The target is a DUF4286 domain-containing protein from the Bacteroidota/Chlorobiota group.

Target sequence: MIIYQVEVTVPQDLVEQWLDYMTSHHIDDVVNTGLFVSSELVRVVDPSWDEHVVFRVRYSCESHDKLSRYRSEFAPALMADHTRIFGDRVSAVRTVTEKVWSTHR

Starting nanobody sequence: EVQLVESGGGLVQTGGSLRLSCTASGSVSLRGLSGWYRQVPGTQYELVAGIFFGGGTIYEDSVKGRFTISRDNAKNTLYLQMNSLKPEDTGMYYCAGPGGDGAGLSWGQGTQVTVSS

The two are predicted to dock like this:
Amino acid sequence: MIIYQVEVTVPQDLVEQWLDYMTSHHIDDVVNTGLFVSSELVRVVDPSWDEHVVFRVRYSCESHDKLSRYRSEFAPALMADHTRIFGDRVSAVRTVTEKVWSTHR
Amino acid sequence: EVQLVESGGGLVQTGGSLRLSCTASGSVSLRGLSGWYRQVPGTQYELVAGIFFGGGTIYEDSVKGRFTISRDNAKNTLYLQMNSLKPEDTGMYYCAGPGGDGAGLSWGQGTQVTVSS
Repeated sequence: MIIYQVEVTVPQDLVEQWLDYMTSHHIDDVVNTGLFVSSELVRVVDPSWDEHVVFRVRYSCESHDKLSRYRSEFAPALMADHTRIFGDRVSAVRTVTEKVWSTHR
Repeated sequence: EVQLVESGGGLVQTGGSLRLSCTASGSVSLRGLSGWYRQVPGTQYELVAGIFFGGGTIYEDSVKGRFTISRDNAKNTLYLQMNSLKPEDTGMYYCAGPGGDGAGLSWGQGTQVTVSS
């Protein structure tokens, strides 16, 4: 299982708008490409900052081939849509991780 | 009843044009990722052209420059303008868009496109 994480830094005055856009539209667009099996959106609560909030959007992907296809074929258009609305006020850092181990209890 | 209705398919000569239409009704919305898919033999659908919520578009490489996707949100209608058609474009074309319940994509019944040499 491959996790594609986008860590997003959002100014306080844009948080409500950004959350609405992500949860109502953008995340669904990403998942509906058919290249991810699940998604989650979390807020970083510790550490915290006065002027912005950090979110992490995690997309679960079954293979590196599917992730590579997403990043080459779909990601540019989806990132352009996000940038059209939020410009340079919202920034993102992308990380790819691979599950090494998990517990089933 | 079917909530996505495709039309505009048919038989056309190589080099010809077709315009496909897909109208959504009921709980189906075309405001998110919506597109035209072609069935690959077996069970796979391939995205031919798609349009995202923000208006960004994506095309399969083999159709770039020849096909144009557009969406009329007021009419809840998706279009595919297909120009310079080739025999390789022959296939069943399906419209798909977000379901009203957030359970992924809803699909139409398909419209046949046949390009003769």

All structures and changes in binding described here come from computation, and none has been measured.

## Variant 1: Gly104→Ser

Gly104, in the binder's CDR3, only grazes target Asn32. With serine in its place, computed binding holds about level. The new residue makes a backbone hydrogen bond to Asn32, but this apparently adds too little to matter. The starting sequence remains the working design.

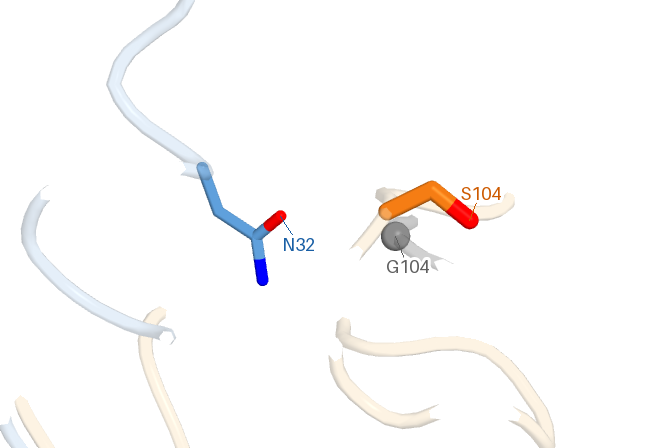
Gly104→Ser beside target Asn32, with the old residue in gray, the new side chain in orange and the target in blue. These views use one predicted model apiece and draw its polar contacts as dashes; the text follows the consensus of the predictions, so the two can differ.

## Variant 2: Leu105→Tyr

The next CDR3 residue, Leu105, rests against target Asn32 and is exchanged here for tyrosine. Computed binding goes down, so leucine stays. The variant cannot be placed reliably on the target, which leaves its contacts unknown. A long, rigid aromatic side chain may fit less easily beside Asn32 than leucine does.

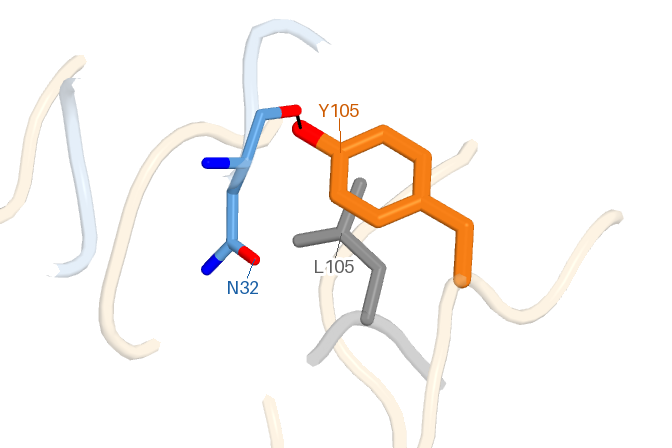
Leu105→Tyr, shown with target Asn32.

## Variant 3: Phe53→Ser

Serine replaces Phe53 in CDR2, a residue that lies against target Tyr21 and His25 and makes a backbone hydrogen bond to target Asp29. The substitution sends computed binding down and is dropped. No dependable model of the complex emerges. Serine could in principle keep the backbone bond, so the likelier cost is the loss of the ring and its packing.

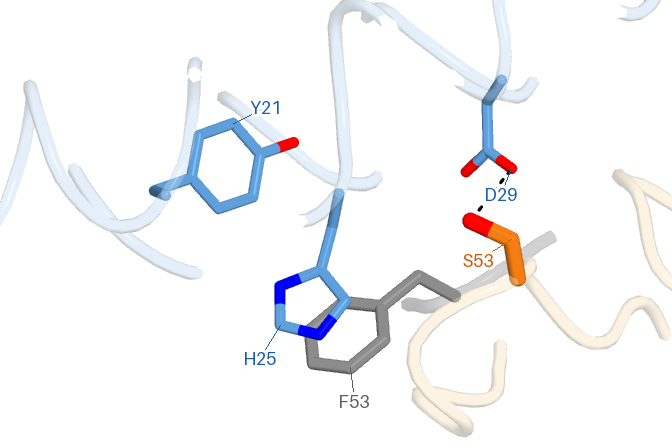
Phe53→Ser, with target Tyr21, His25 and Asp29.

## Variant 4: Gly55→Tyr

Gly55 in CDR2 has only a glancing contact with target Asp81. When it becomes tyrosine, computed binding goes down sharply, and the working design keeps glycine. The variant's position is uncertain, and so faint an original contact does not explain the loss. Glycine can adopt backbone angles that other residues resist, and the loop may need that freedom here.

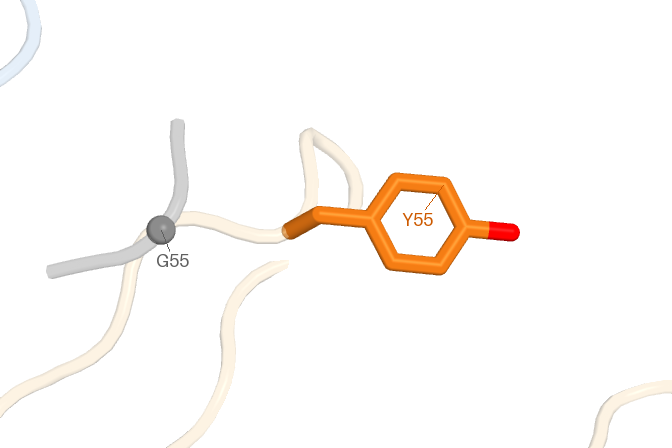
Gly55→Tyr, with no target residue near enough to be drawn.

## Variant 5: Gly56→His

This variant puts histidine at Gly56, a CDR2 residue whose backbone hydrogen-bonds to target Asp81. Computed binding goes down, and the substitution is set aside. The prediction does not settle on a bound arrangement. One possibility is that an imidazole ring crowds the target helix and keeps the loop from approaching Asp81.

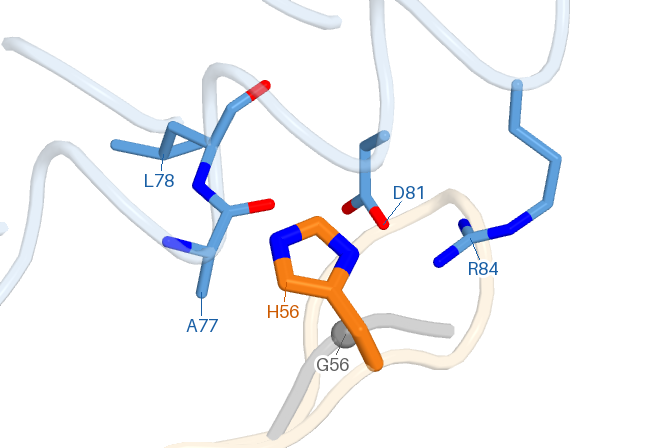
Gly56→His laid onto the working design's pose, with target Ala77, Leu78, Asp81 and Arg84.

## Variant 6: Leu33→Ile

Leu33 in CDR1 sits against target Asp29, Asn32 and Thr33, with a backbone hydrogen bond to Asp29. Changing it to its isomer, isoleucine, takes computed binding down a long way, and the change is not kept. The new contacts cannot be read with confidence. Since size and hydrophobicity hardly differ, shape is the probable cause: isoleucine branches at the β-carbon, close to the backbone that bonds to the target.

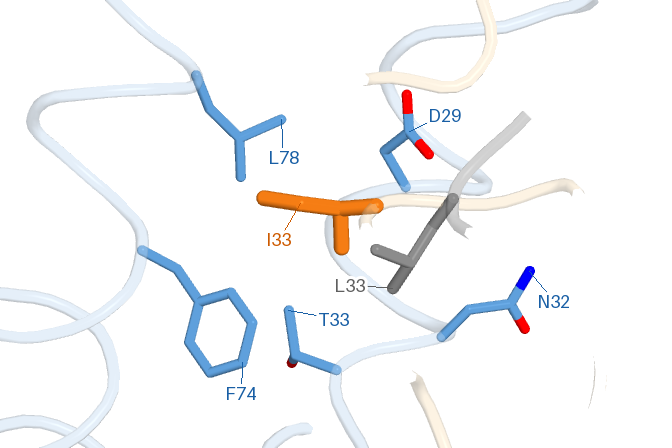
Leu33→Ile among target Asp29, Asn32, Thr33, Phe74 and Leu78.

## Variant 7: Phe52→Tyr

Phe52 in CDR2 bridges two helical stretches of the target, touching Asp29 on one and Phe74, Ala77 and Leu78 on the other. Tyrosine adds a hydroxyl to its ring. Computed binding goes down steeply, so phenylalanine stays. There is no trustworthy structure for the variant, but this largely nonpolar site may offer the hydroxyl neither room nor a well-placed partner.

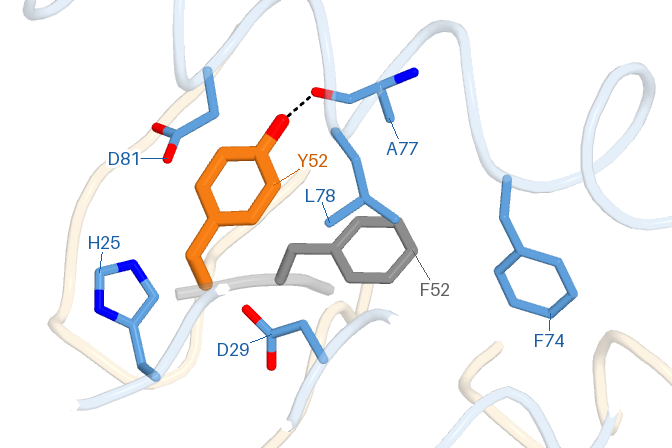
Phe52→Tyr, with target His25, Asp29, Phe74, Ala77, Leu78 and Asp81.

## Variant 8: Phe53→Arg

Arginine takes the place of binder Phe53, which contacts target Tyr21 and His25 and bonds through its backbone to target Asp29. Computed binding goes down by a wide margin, a larger loss than with serine, and the working design is unchanged. Where the arginine lies is unresolved. Any attraction to nearby target aspartates seems unable to make up for a flat, nonpolar ring.

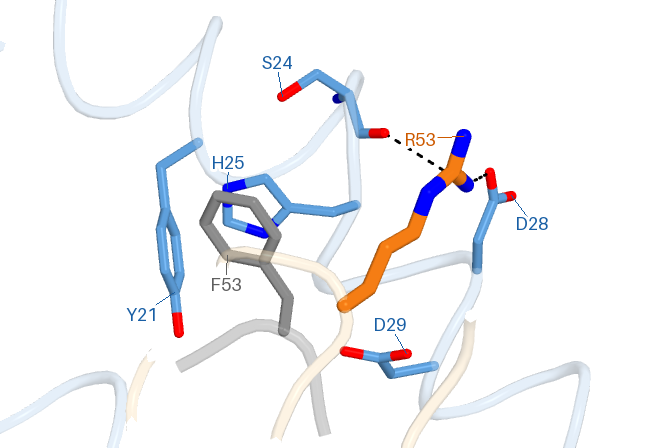
Phe53→Arg, with target Tyr21, Ser24, His25, Asp28 and Asp29.

## Variant 9: Phe52→Ser

Here binder Phe52 shrinks to serine, removing the ring that meets target Asp29, Phe74, Ala77 and Leu78. This drives computed binding far down, and the variant is discarded. Its docking is uncertain. A small polar side chain would presumably leave a gap over the target's hydrophobic residues, and together with the tyrosine result this suggests a close fit to phenylalanine.

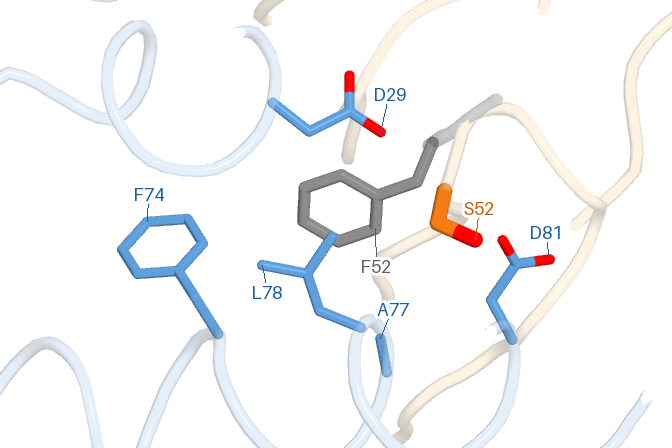
Phe52→Ser, with target Asp29, Phe74, Ala77, Leu78 and Asp81.

## Variant 10: Leu105→Phe

Binder Leu105, which leans on target Asn32, now becomes phenylalanine. Computed binding goes down heavily, and leucine is retained. The model gives no reliable view of the new contacts. Both aromatic replacements lose ground, which points to the ring as the difficulty, though the contacts do not explain why phenylalanine costs more than tyrosine.

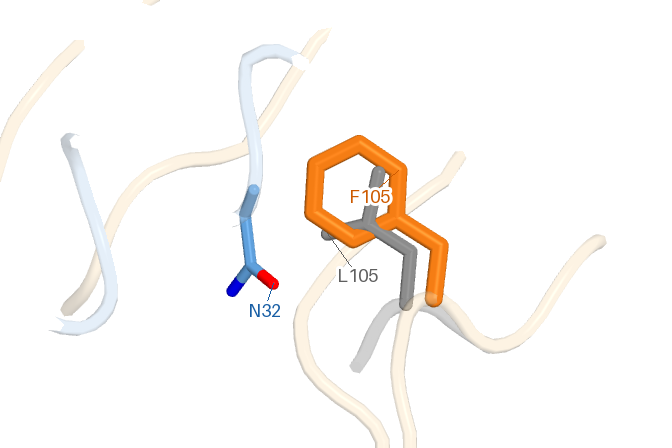
Leu105→Phe laid onto the working design's pose, beside target Asn32.

## Variant 11: Leu33→Phe

Phenylalanine replaces binder Leu33, the CDR1 residue in contact with target Asp29, Asn32 and Thr33. Computed binding goes up sharply, and this variant becomes the working design.

Phe33 keeps the backbone hydrogen bond to Asp29 and still lies against Asp29 and Asn32, but no longer against Thr33. It gains no new partner, so the contacts alone do not account for the rise. A broad ring may cover this part of the helix more snugly, and like leucine it avoids the β-branch of isoleucine.

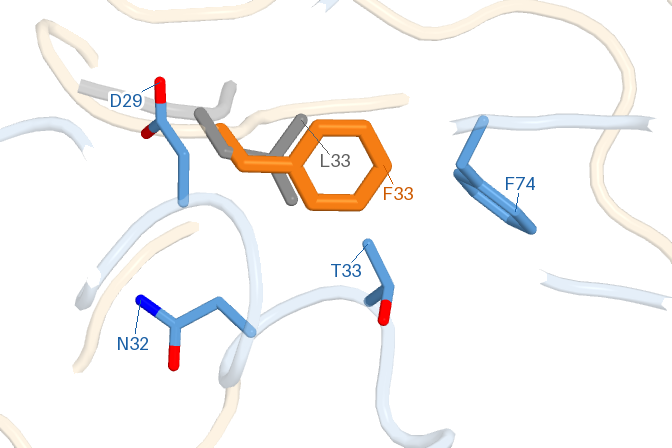
Leu33→Phe, with target Asp29, Asn32, Thr33 and Phe74.

## Variant 12: Ile58→Val

Ile58 in CDR2 touches target Phe74, and valine shortens it by one carbon. With this substitution computed binding goes up, so Val58 joins Phe33 in the working design. Valine touches the same target ring, leaving no obvious explanation in the contacts. The shorter side chain may preserve the hydrophobic contact while letting its neighbors settle more comfortably.

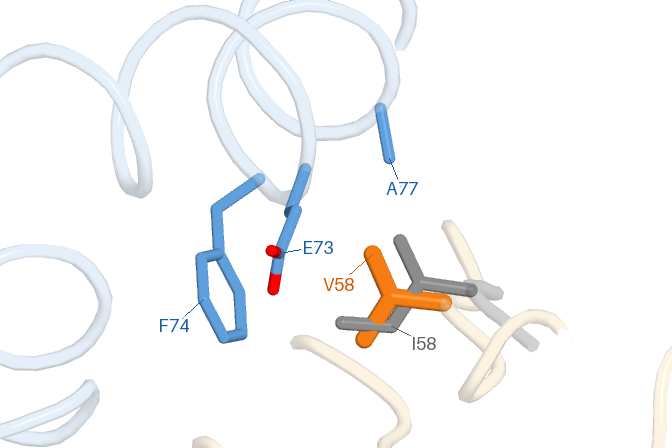
Ile58→Val, with target Glu73, Phe74 and Ala77.

## Variant 13: Phe52→Asn

In the current working design, binder Phe52 reaches target Thr33 as well as Asp29, Phe74, Ala77 and Leu78. Substituting asparagine brings computed binding down severely, and Phe52 stays. The complex is too uncertain to interpret. An amide is smaller than the ring and costly to bury without hydrogen bonds, so it probably suits this patch poorly.

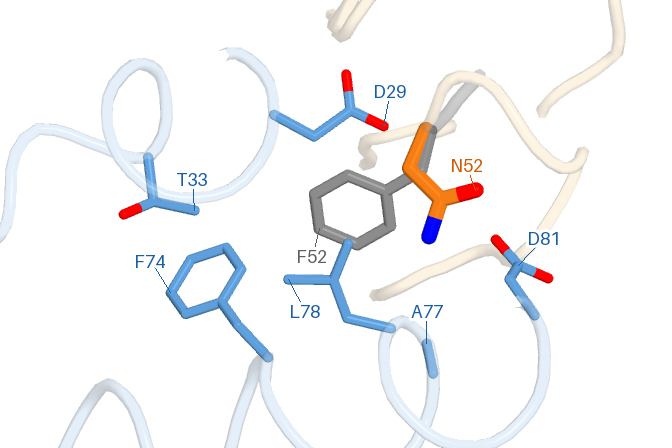
Phe52→Asn laid onto the working design's pose, with target Asp29, Thr33, Phe74, Ala77, Leu78 and Asp81.

## Variant 14: Gly54→Ala

Gly54 in CDR2 makes a backbone hydrogen bond to target Arg84, and alanine gives it a methyl group. Computed binding goes up, and Ala54 is carried forward with Phe33 and Val58.

The bond to Arg84 survives, and the alanine now also rests against target Asp81. The methyl probably fills a small space without displacing the backbone. It may also make the loop less flexible, lowering the cost of ordering it on the target.

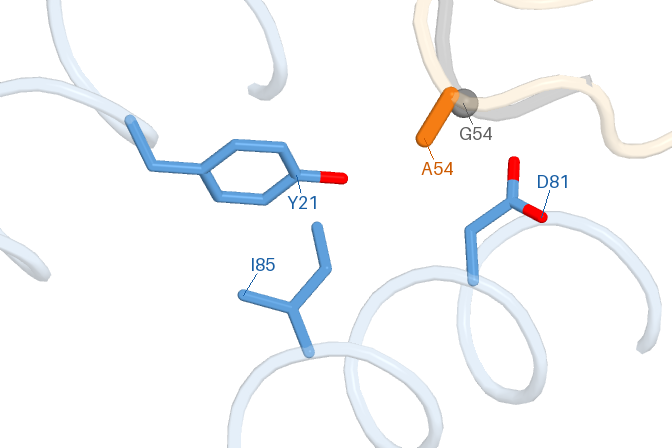
Gly54→Ala, with target Tyr21, Asp81 and Ile85.

## Variant 15: Phe53→Leu

Binder Phe53 at this stage lies against target His25 and retains its backbone bond to target Asp29. With leucine there, computed binding goes down a great deal, and the substitution is rejected. The variant has no well-defined placement. Since leucine is also hydrophobic, its loss alongside those of serine and arginine suggests that the flat aromatic face is what suits His25.

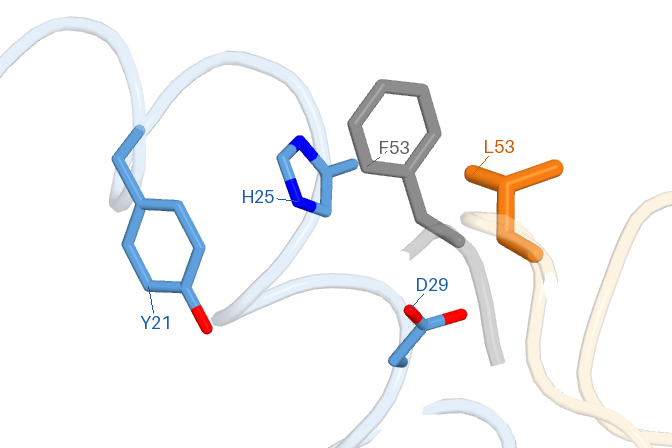
Phe53→Leu, with target Tyr21, His25 and Asp29.

## Variant 16: Phe52→Ser

Serine again replaces binder Phe52, this time with Phe33, Ala54 and Val58 present. The ring it removes touches target Asp29, Thr33, Phe74, Ala77 and Leu78. Computed binding goes far down, leaving the working design as it is. The new contacts are indeterminate, but the accumulated substitutions do not appear to make this ring dispensable.

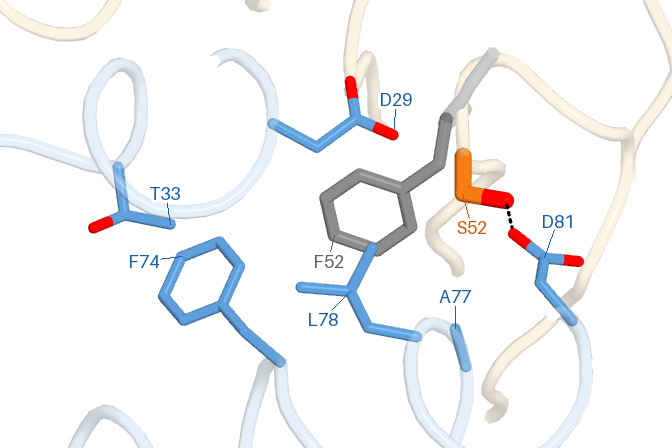
Phe52→Ser, with target Asp29, Thr33, Phe74, Ala77, Leu78 and Asp81.

## Variant 17: Gly32→Val

Gly32, in the binder's CDR1, just brushes target Asp29 and is changed to valine. Computed binding goes down steeply, so glycine is kept.

Val32 meets target His25 and Asp28, and binder Phe33 gains a contact with target Phe74. In CDR2, however, Phe52 loses target Thr33, and the backbone hydrogen bonds from Ala54 to target Arg84 and from Gly56 to target Asp81 disappear. The added bulk seems to shift the binder, trading the hold of CDR2 for less valuable packing in CDR1.

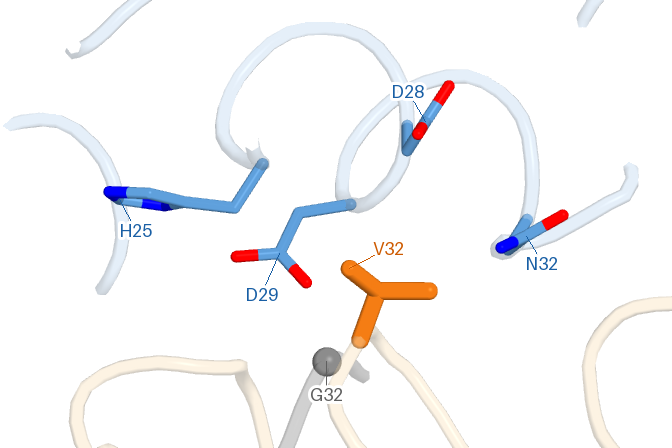
Gly32→Val, with target His25, Asp28, Asp29 and Asn32.

## The resulting design

The best design carries Leu33→Phe, Gly54→Ala and Ile58→Val. Its computed binding is far above that of the starting nanobody, and its interface is predicted with confidence.

Final sequence: EVQLVESGGGLVQTGGSLRLSCTASGSVSLRGFSGWYRQVPGTQYELVAGIFFAGGTVYEDSVKGRFTISRDNAKNTLYLQMNSLKPEDTGMYYCAGPGGDGAGLSWGQGTQVTVSS

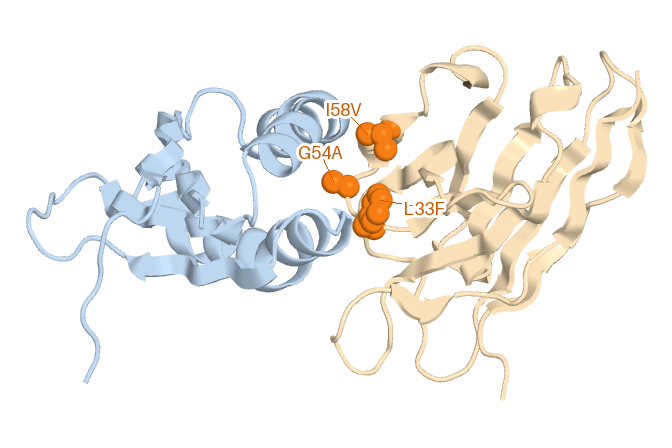
The whole final complex, with the target in pale blue, the binder in pale orange and the side chains that differ from the start as orange spheres.

## What this target wants from a binder

The predictions favor a trio of binder phenylalanines against the target's helices. Phe52 spans target Asp29, Thr33, Phe74, Ala77 and Leu78, and tyrosine, serine and asparagine are all heavily penalized in its place. Phe53, against target His25, is preferred to serine, arginine and leucine. At binder position 33, over target Asp29 and Asn32, phenylalanine does far better than leucine, and isoleucine far worse.

Around these rings, the predictions favor small residues that leave the backbone free to hydrogen-bond to target Asp29, Asp81 and Arg84. That means alanine at binder position 54 and glycine at 32, 55 and 56, although each of those glycines is compared with only one, much larger, replacement. Modest aliphatic side chains complete the modelled interface: Val58 and the unvaried framework residue Leu47 on target Phe74, and Leu105 on target Asn32.

The computed results argue against aromatic rings at binder position 105, bulky replacements for those glycines, and new packing that comes at the expense of the CDR2 backbone hydrogen bonds.